# Substitutions in a nanobody against a Terrabacter ANTAR domain-containing protein

The target was an ANTAR domain-containing protein from unclassified Terrabacter.

Target sequence: MPERAVELATAFAAHAAATIATARKVEQLELAMVTRQEIGQAVGILMERHGLTAESAFTYLRRLSQNGNVKLRDLAEELRLTGRLPDDDRGPECPTASDRAEPGRE

Starting nanobody, numbered sequentially along the chain: QVQLVESGGGLVQAGGSLRLSCAASESISSFKNIGWFRQAPGPEREFVATIIIEDGETYYRNSVKGRFTISRDNAKNTVYLQMNNMKPEDTAVYYCAAGNKDYPFSADSYDYWGQGTQVTVSS

In silico complex, binder last:
């Protein structure tokens, strides 16, 4: 290629690379903002539901995330959409009614 | 047969302190969570504080944070609630509860309950 054509192609490639890098950085910042907002909403749900401190609610969500190897954002989203956390295993609503092999009554 | 016995309730003036004890009939290490709930007139028991027995992590209701402290003594099979700077709104029957479900903030997660001890804070 002529030397000037190579210079123009190089300048265009550098500009395109910078534009792509900037777009990716903006996308990363926007995702981080949404994630923080979703986590804050989940903290607020726990605070309102149980009267917890923000620290206690966040610490508990973090404990679930670490112990269950689940992203904190995914726990927050599940709480927002379903009203429940994965560990919300309250009380045995034991399905004995549909059990054809009945254990002895206690 | 698990039994929990609360003690230490009574009458206290605003700004005063009380220490509640919850003695378990078996090792507290057999439970995942031990906590305190309280009930003023009304149908539901309100979460106050809980301790995760495995690692000692504690959680508090916002209205008591900084004033109340939950702790344990494994050798005595006892959990304590130290209540400082008490306010009239702390007046309630306080219940100790123990359970093995993961979620520690709901009364439904606790299988064993004490009979309760009255705490009254006068102004």
């Amino acid at each position: 290629m002529p030397e000037r054509a190579v210079e123009l192609a190089t300048a265009f490639a550098a500009h395109a690379a910078a534009t792509i890098a900037t777009a990716r950085k903006v996308e990363q910042l926007e995702l981080a903002m949404v994630t923080r907002q979703e986590i804050g909403q989940a903290v607020g749900i726990l605070m309102e539901r149980h009267g917890l401190t923000a620290e206690s609610a966040f610490t508990y969500l973090r404990r679930l995330s670490q112990n269950g190897n689940v992203k904190l954002r995914d726990l927050a989203e599940e709480l927002r959409l379903t009203g429940r956390l994965p560990d919300d295993d309250r009380g045995p609503e034991c399905p004995t009614a549909s059990d054809r092999a009945e254990p002895g009554r206690e | 047969q698990v039994q929990l016995v609360e003690s230490g309730g009574g009458l206290v003036q605003a700004g005063g302190s009380l220490r509640l004890s919850c003695a378990a009939s078996e090792s507290i290490s057999s439970f995942k969570n031990i906590g305190w709930f309280r009930q003023a007139p009304g149908p539901e028991r309100e979460f106050v504080a809980t301790i995760i027995i495995e690692d000692g992590e504690t959680y508090y209701r916002n209205s008591v944070k900084g004033r109340f402290t939950i702790s344990r003594d494994n050798a005595k099979n006892t959990v304590y609630l130290q209540m400082n700077n008490m306010k009239p709104e702390d007046t309630a029957v306080y219940y100790c509860a123990a359970g093995n479900k993961d979620y520690p903030f709901s009364a439904d997660s606790y299988d064993y309950w004490g009979q309760g001890t009255q705490v009254t804070v006068s102004s």

All structures and binding outcomes described here were computed rather than measured.

## Step 1: I52F, N100L and A107P

With I52F, N100L and A107P, the nanobody ranked better than the starting design, and all three substitutions were kept. In CDR2, Ile52 had rested against the target's Arg63, whereas the larger, aromatic Phe52 also reached the target's Tyr60. Positions 100 and 107 in CDR3 made no stable contact before or after, although neighbouring residues gained contacts with the target's Leu85 and Asp87. Individual contributions could not be separated.

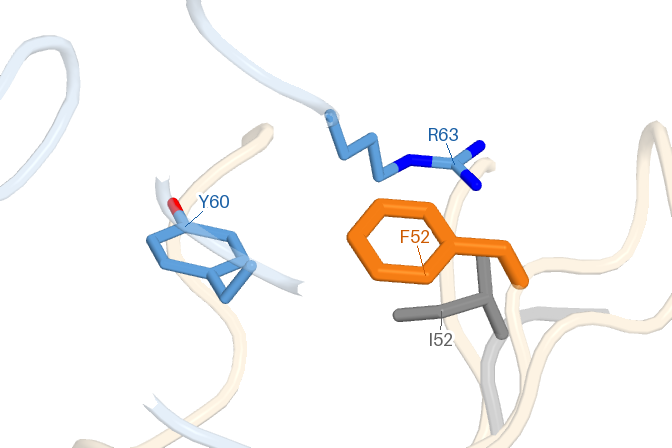
I52F beside the target's Tyr60 and Arg63, with the old side chain in gray, the new one in orange and target residues in blue. The close-ups each come from a single predicted structure, whose polar contacts are dashed; the discussion ignores those that don't recur across predictions.

## Step 2: Y103M and P104S

Y103M and P104S in CDR3 were predicted to impair binding severely, leaving no reliable model of the complex. Tyr103 had hydrogen-bonded to the target's His50 and packed against its Tyr60, Leu85, Asp87 and Asp88, while Pro104 had also met that tyrosine. Methionine lacks the ring and hydroxyl, and serine may have loosened a loop that proline had stiffened.

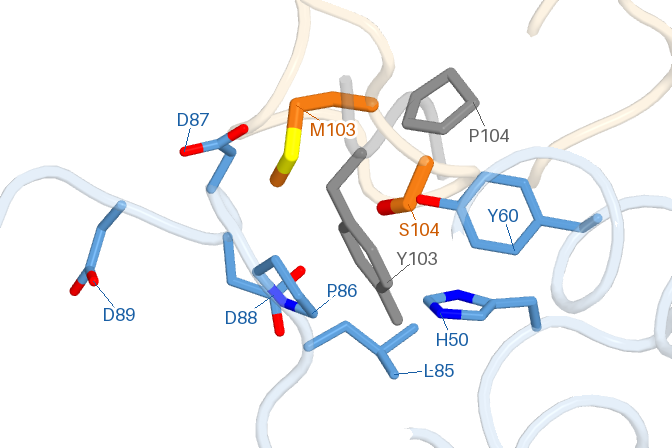
Y103M and P104S near the target's His50, Tyr60 and Leu85 to Asp89.

## Step 3: D55I and F105M

The calculation strongly disfavored D55I with F105M and gave no dependable placement of the nanobody. Asp55 in CDR2 had formed a salt bridge with the target's Arg63, which isoleucine cannot do. Phe105 in CDR3 had sat against the target's His50, Leu52 and Tyr60, a surface probably better matched by a flat ring than by flexible methionine.

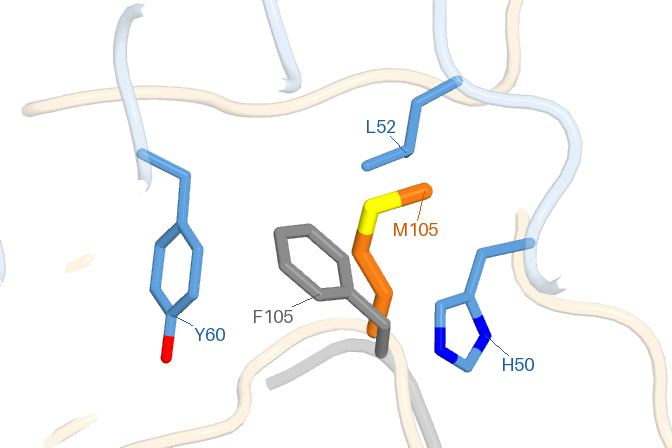
F105M, overlaid on the earlier pose, with the target's His50, Leu52 and Tyr60.

## Step 4: D102T and Y110Q

D102T and Y110Q in CDR3 were expected to help, and the variant became the best design so far. Asp102 had placed a negative charge close to the target's Asp87. Thr102 kept the backbone hydrogen bonds to the target's Tyr60 and Asp87 and added a side-chain bond to that aspartate, plausibly turning repulsion into attraction. Neither residue at position 110 held a lasting contact, though an indirect effect remained possible.

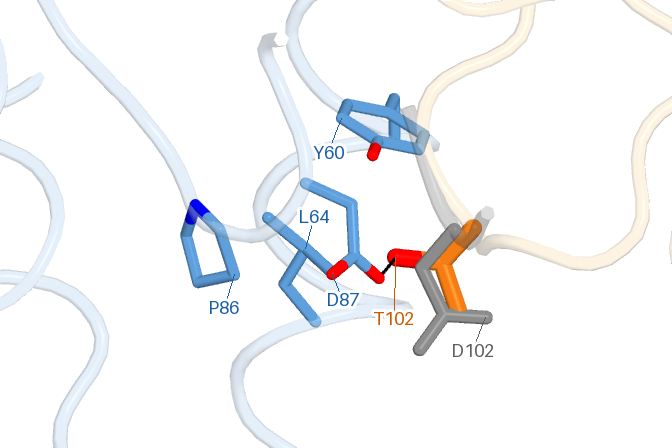
D102T among the target's Tyr60, Leu64, Pro86 and Asp87.

## Step 5: Y59T and F105Y

The variant with Y59T and F105Y ranked far worse, and its binding mode was unresolved. Tyr59 in CDR2 had lain across the target's helical Ser56, Thr59 and Tyr60, a span threonine is probably too short to cover. Tyr105 retained a ring but may have brought a poorly accommodated hydroxyl toward the target's His50 and Leu52.

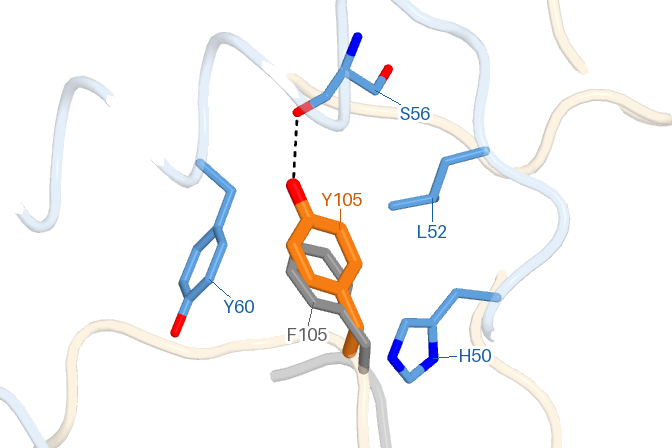
F105Y with the target's His50, Leu52, Ser56 and Tyr60.

## Step 6: F52L and F105S

Combining F52L with F105S was expected to hurt greatly, and no credible pose emerged. Both removed aromatic rings, one from the target's Arg63 and the other from its His50, Leu52 and Tyr60. Small, polar serine probably left the latter patch largely uncovered.

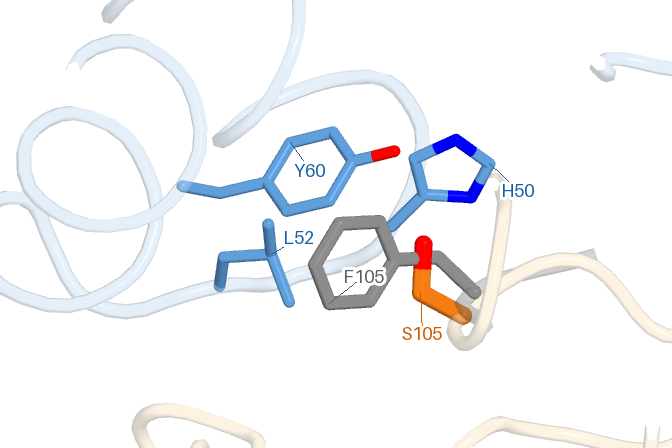
F105S, placed on the earlier pose, beside the target's His50, Leu52 and Tyr60.

## Step 7: F52L and F105L

F52L with F105L was predicted to bind much more weakly than the best design so far. Both leucines touched the same target residues as the phenylalanines had, but the nanobody shifted, losing contacts from its Glu57 to the target's Thr59 and from its Tyr59 to the target's Ser56. Unlike serine in step 6, leucine at position 105 supported a defined pose, suggesting that nonpolar bulk mattered there.

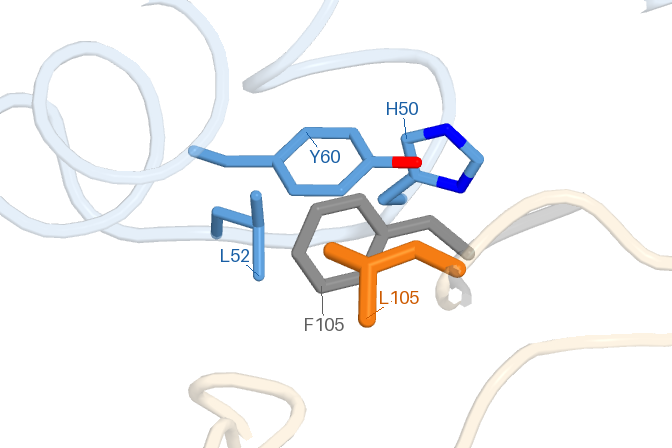
F105L with the target's His50, Leu52 and Tyr60, the old binder overlaid on the new pose.

## Step 8: E57P, Y59I and P104Q

Together, E57P, Y59I and P104Q ranked far worse and yielded no trustworthy complex. Proline removed the salt bridge from Glu57 in CDR2 to the target's Arg63 and may have distorted the backbone. The other substitutions replaced rings that had both packed against the target's Tyr60.

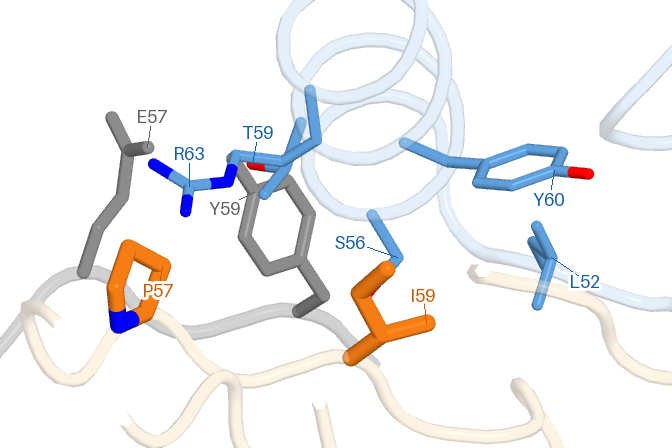
Y59I and E57P near the target's Ser56, Thr59, Tyr60 and Arg63.

## Step 9: T102N, Y103L and D108A

T102N, Y103L and D108A in CDR3 were heavily disfavored by the calculation. In a shifted pose, Asn102 lost the hydrogen bonds to the target's Tyr60 and Asp87. Leu103 still met those residues but lost the target's His50, Leu85 and Asp88, consistent with its shorter reach and missing hydroxyl. Ala108 gained packing against the target's Arg90, evidently too little to compensate.

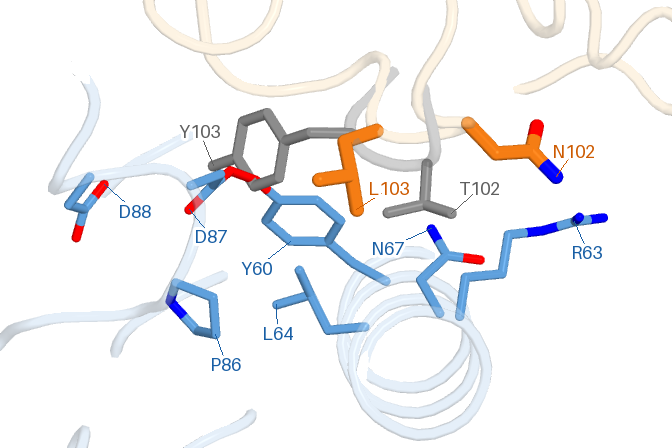
Y103L and T102N with the target's Tyr60, Leu64, Asp87 and Asp88.

## Step 10: F105W and S106L

A large loss of binding was predicted for F105W with S106L, and the nanobody's position was uncertain. Tryptophan may have been too large for the site Phe105 occupied against the target's His50, Leu52 and Tyr60. Ser106 had only grazed the target's His50 and Asp88, so leucine added further bulk nearby.

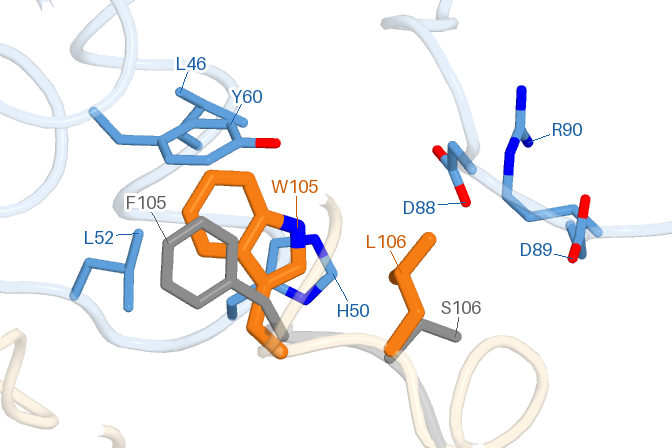
F105W and S106L, overlaid on the earlier pose, near the target's His50, Leu52, Tyr60 and Asp88.

## Step 11: F52D, Y103F and F105L

The set F52D, Y103F and F105L ranked far worse, without a reliable pose. Asp52 might have paired with the target's Arg63, but the nanobody's Asp55 and Glu57 already did so. Phe103 lacked the hydroxyl for bonding to the target's His50, and Leu105 removed another ring from that histidine.

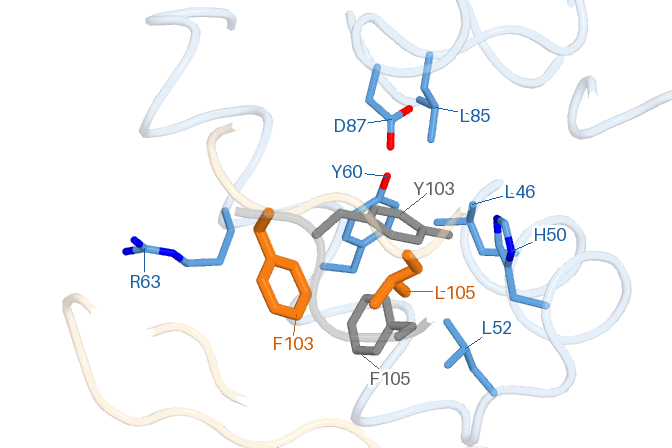
Y103F and F105L among the target's His50, Leu52, Tyr60, Leu85 and Asp87.

## Step 12: T102Y and D108R

T102Y and D108R were predicted to impair binding. Tyr102 preserved the backbone hydrogen bonds but lost threonine's side-chain bond to the target's Asp87, and the adjacent Tyr103 left the target's Leu85. Arg108 merely brushed the target's Asp89, Arg90 and Arg100, gaining no salt bridge from its reversed charge.

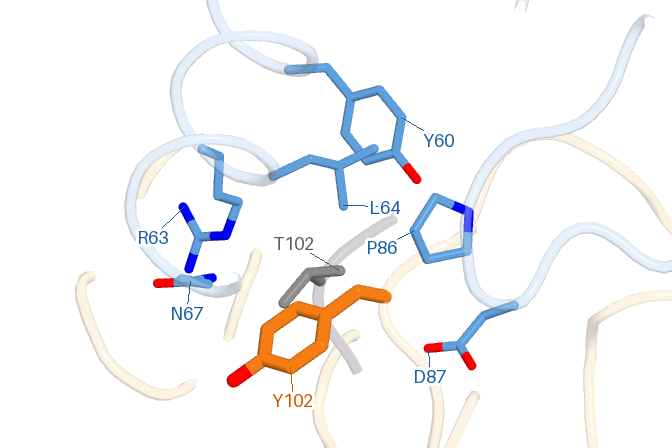
T102Y beside the target's Tyr60, Leu64, Pro86 and Asp87.

## Step 13: F105L and S106M

Pairing F105L with S106M was expected to hurt considerably, and no convincing complex was obtained. Leucine again removed the ring facing the target's His50, Leu52 and Tyr60. Because Leu105 had allowed a defined pose in step 7, the longer Met106 may have added crowding.

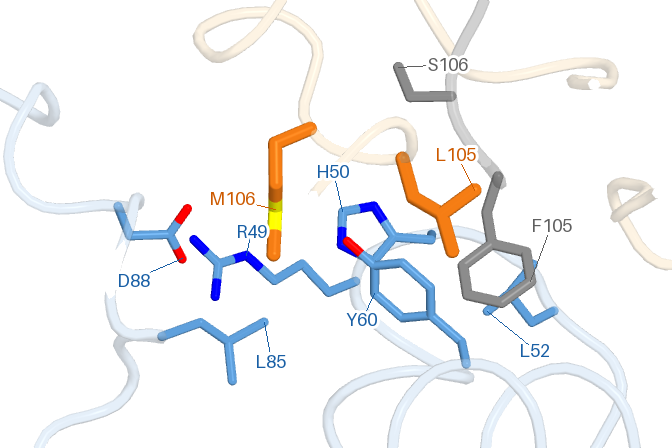
F105L and S106M near the target's His50, Leu52, Tyr60 and Asp88.

## Step 14: K101S, S106G and S109L

With K101S, S106G and S109L in CDR3, the nanobody was predicted to bind more weakly. Ser101 lost lysine's salt bridge to the target's Asp89, and Gly106 remained marginal to the interface. Leu109 packed against the target's Arg90 but gave up serine's hydrogen bonds to the backbone of the target's Asp87 and Asp89, probably a poor exchange beside such a polar loop.

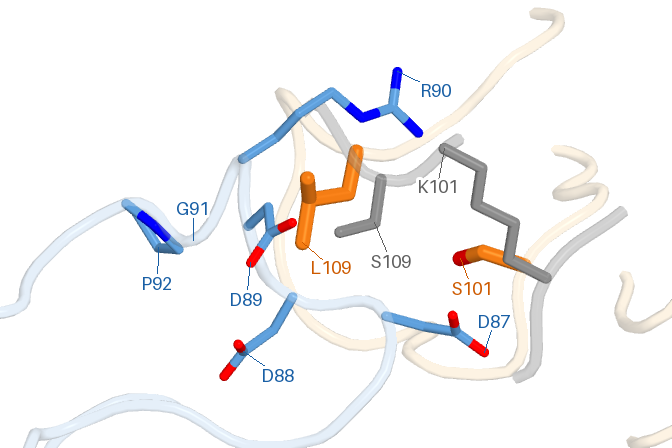
S109L and K101S along the target's loop from Asp87 to Pro92.

## Step 15: Y59N, T102E and S109F

The calculation strongly disfavored Y59N, T102E and S109F, leaving the binding mode undetermined. Asn59 removed the ring lying on the target's helix, Glu102 probably restored repulsion with the target's Asp87, and Phe109 could not reproduce serine's side-chain hydrogen bonding.

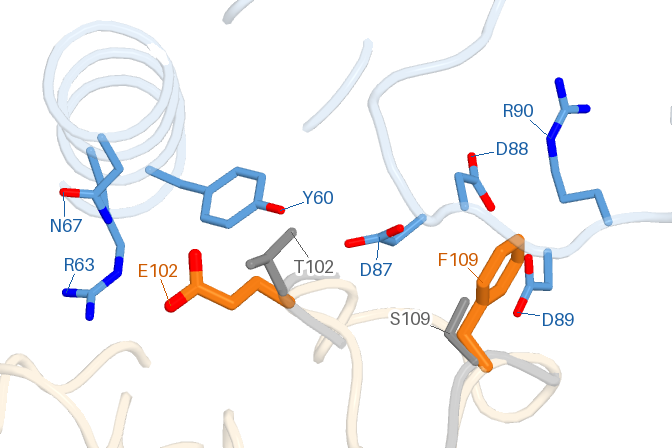
T102E and S109F, placed on the earlier pose, with the target's Tyr60 and Asp87 to Arg90.

## Step 16: T102V and F105L

T102V with F105L ranked far worse. Valine resembles threonine in shape but has no hydroxyl, and Val102 lost its hydrogen bonds to the target, including those from the backbone. Leu105 still met the target's His50, Leu52 and Tyr60, yet the pose shifted and CDR2 lost contacts with the target's Ser56 and Thr59, as in step 7.

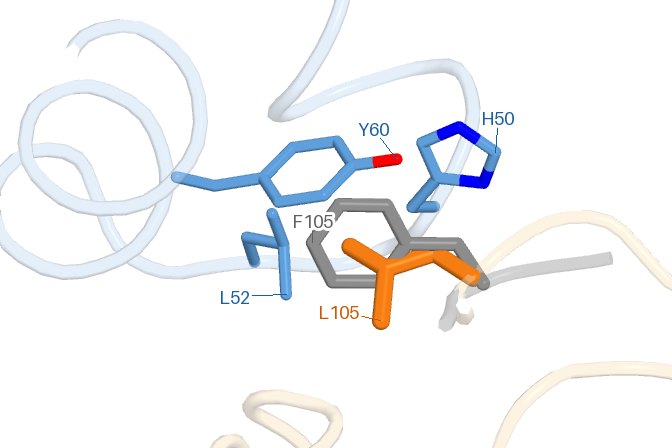
F105L against the target's His50, Leu52 and Tyr60.

## Step 17: K101G and D108S

K101G and D108S were predicted to improve binding and were carried forward. Asp108 had scarcely reached the target's Asp89. In a shifted pose, neutral Ser108 hydrogen-bonded to the backbone of the target's Asp88 and Arg90 and packed against its Asp89 and Cys94, while Thr102 gained contacts with the target's Leu64 and Pro86. Gly101 gave up the salt bridge to the target's Asp89, which was therefore dispensable in this combination. Less negative charge at position 108 and greater flexibility at 101 may both have helped CDR3 settle against the acidic loop.

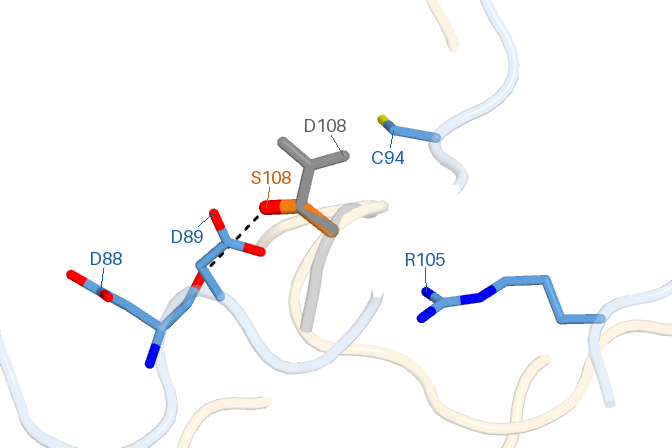
D108S with the target's Asp88, Asp89, Cys94 and Arg105, the old binder overlaid on the new pose.

## Step 18: F52I and S108D

F52I and S108D, both reversions, were predicted to weaken binding sharply relative to the best design so far. Ile52 still contacted the target's Arg63, but Asp108 lost serine's bonds to the acidic loop and only grazed the target's Pro92. The pose moved, and Thr102 lost contacts with the target's Leu64 and Pro86. Charge repulsion was a plausible cause, although the smaller side chain at position 52 may have contributed.

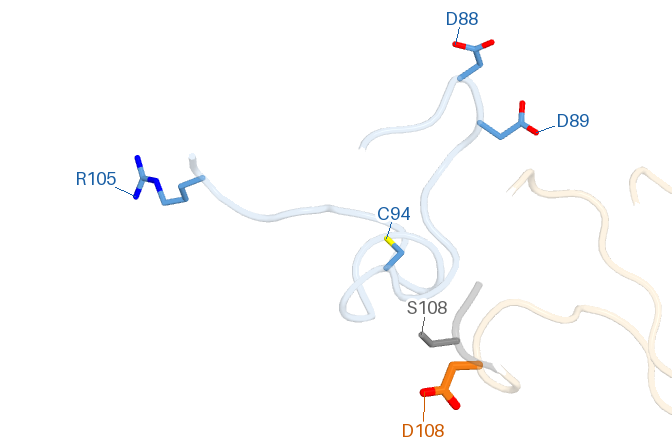
S108D near the target's Asp88, Asp89, Cys94 and Arg105.

## Final design and target preferences

The best design overall came from step 17 and ranked far better than the start, with a confidently modelled interface. It carried I52F, N100L, K101G, D102T, A107P, D108S and Y110Q.

Final sequence: QVQLVESGGGLVQAGGSLRLSCAASESISSFKNIGWFRQAPGPEREFVATIFIEDGETYYRNSVKGRFTISRDNAKNTVYLQMNNMKPEDTAVYYCAAGLGTYPFSPSSQDYWGQGTQVTVSS

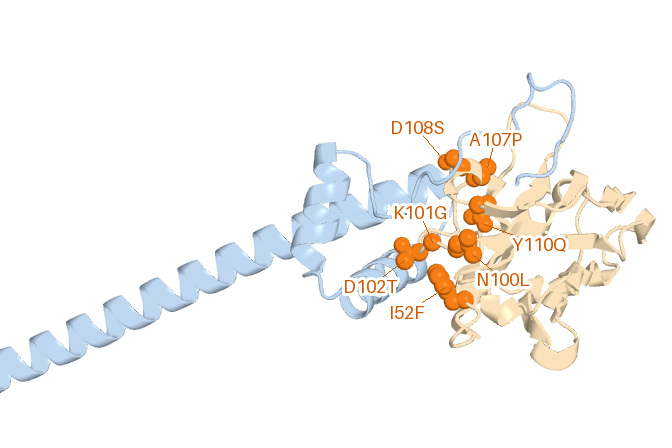
The final complex, with the target in pale blue, the nanobody in pale orange and side chains differing from the start as orange spheres.

The predictions favored a ring-rich core against the target's His50, Leu52 and Tyr60, formed by the nanobody's Tyr59, Tyr103, Pro104 and Phe105. Every variant that altered one of these ranked far worse, whether position 105 became smaller, larger or more polar, although no substitution was tested alone. The target's Arg63 was best served by packing from the nanobody's Phe52 and salt bridges from its Asp55 and Glu57. Framework residues Phe47, Arg61 and Asn62 supported the core along the target's His50 to Thr53.

Along the target's acidic Asp87 to Asp89 segment, the predictions favored small, neutral side chains able to hydrogen-bond, namely Thr102, Ser108 and Ser109, with glycine accepted at position 101. They argued against negative charge at nanobody positions 102 and 108, bulky side chains at 102, 106 and 109, and replacing the core rings even with residues that reached the same target positions.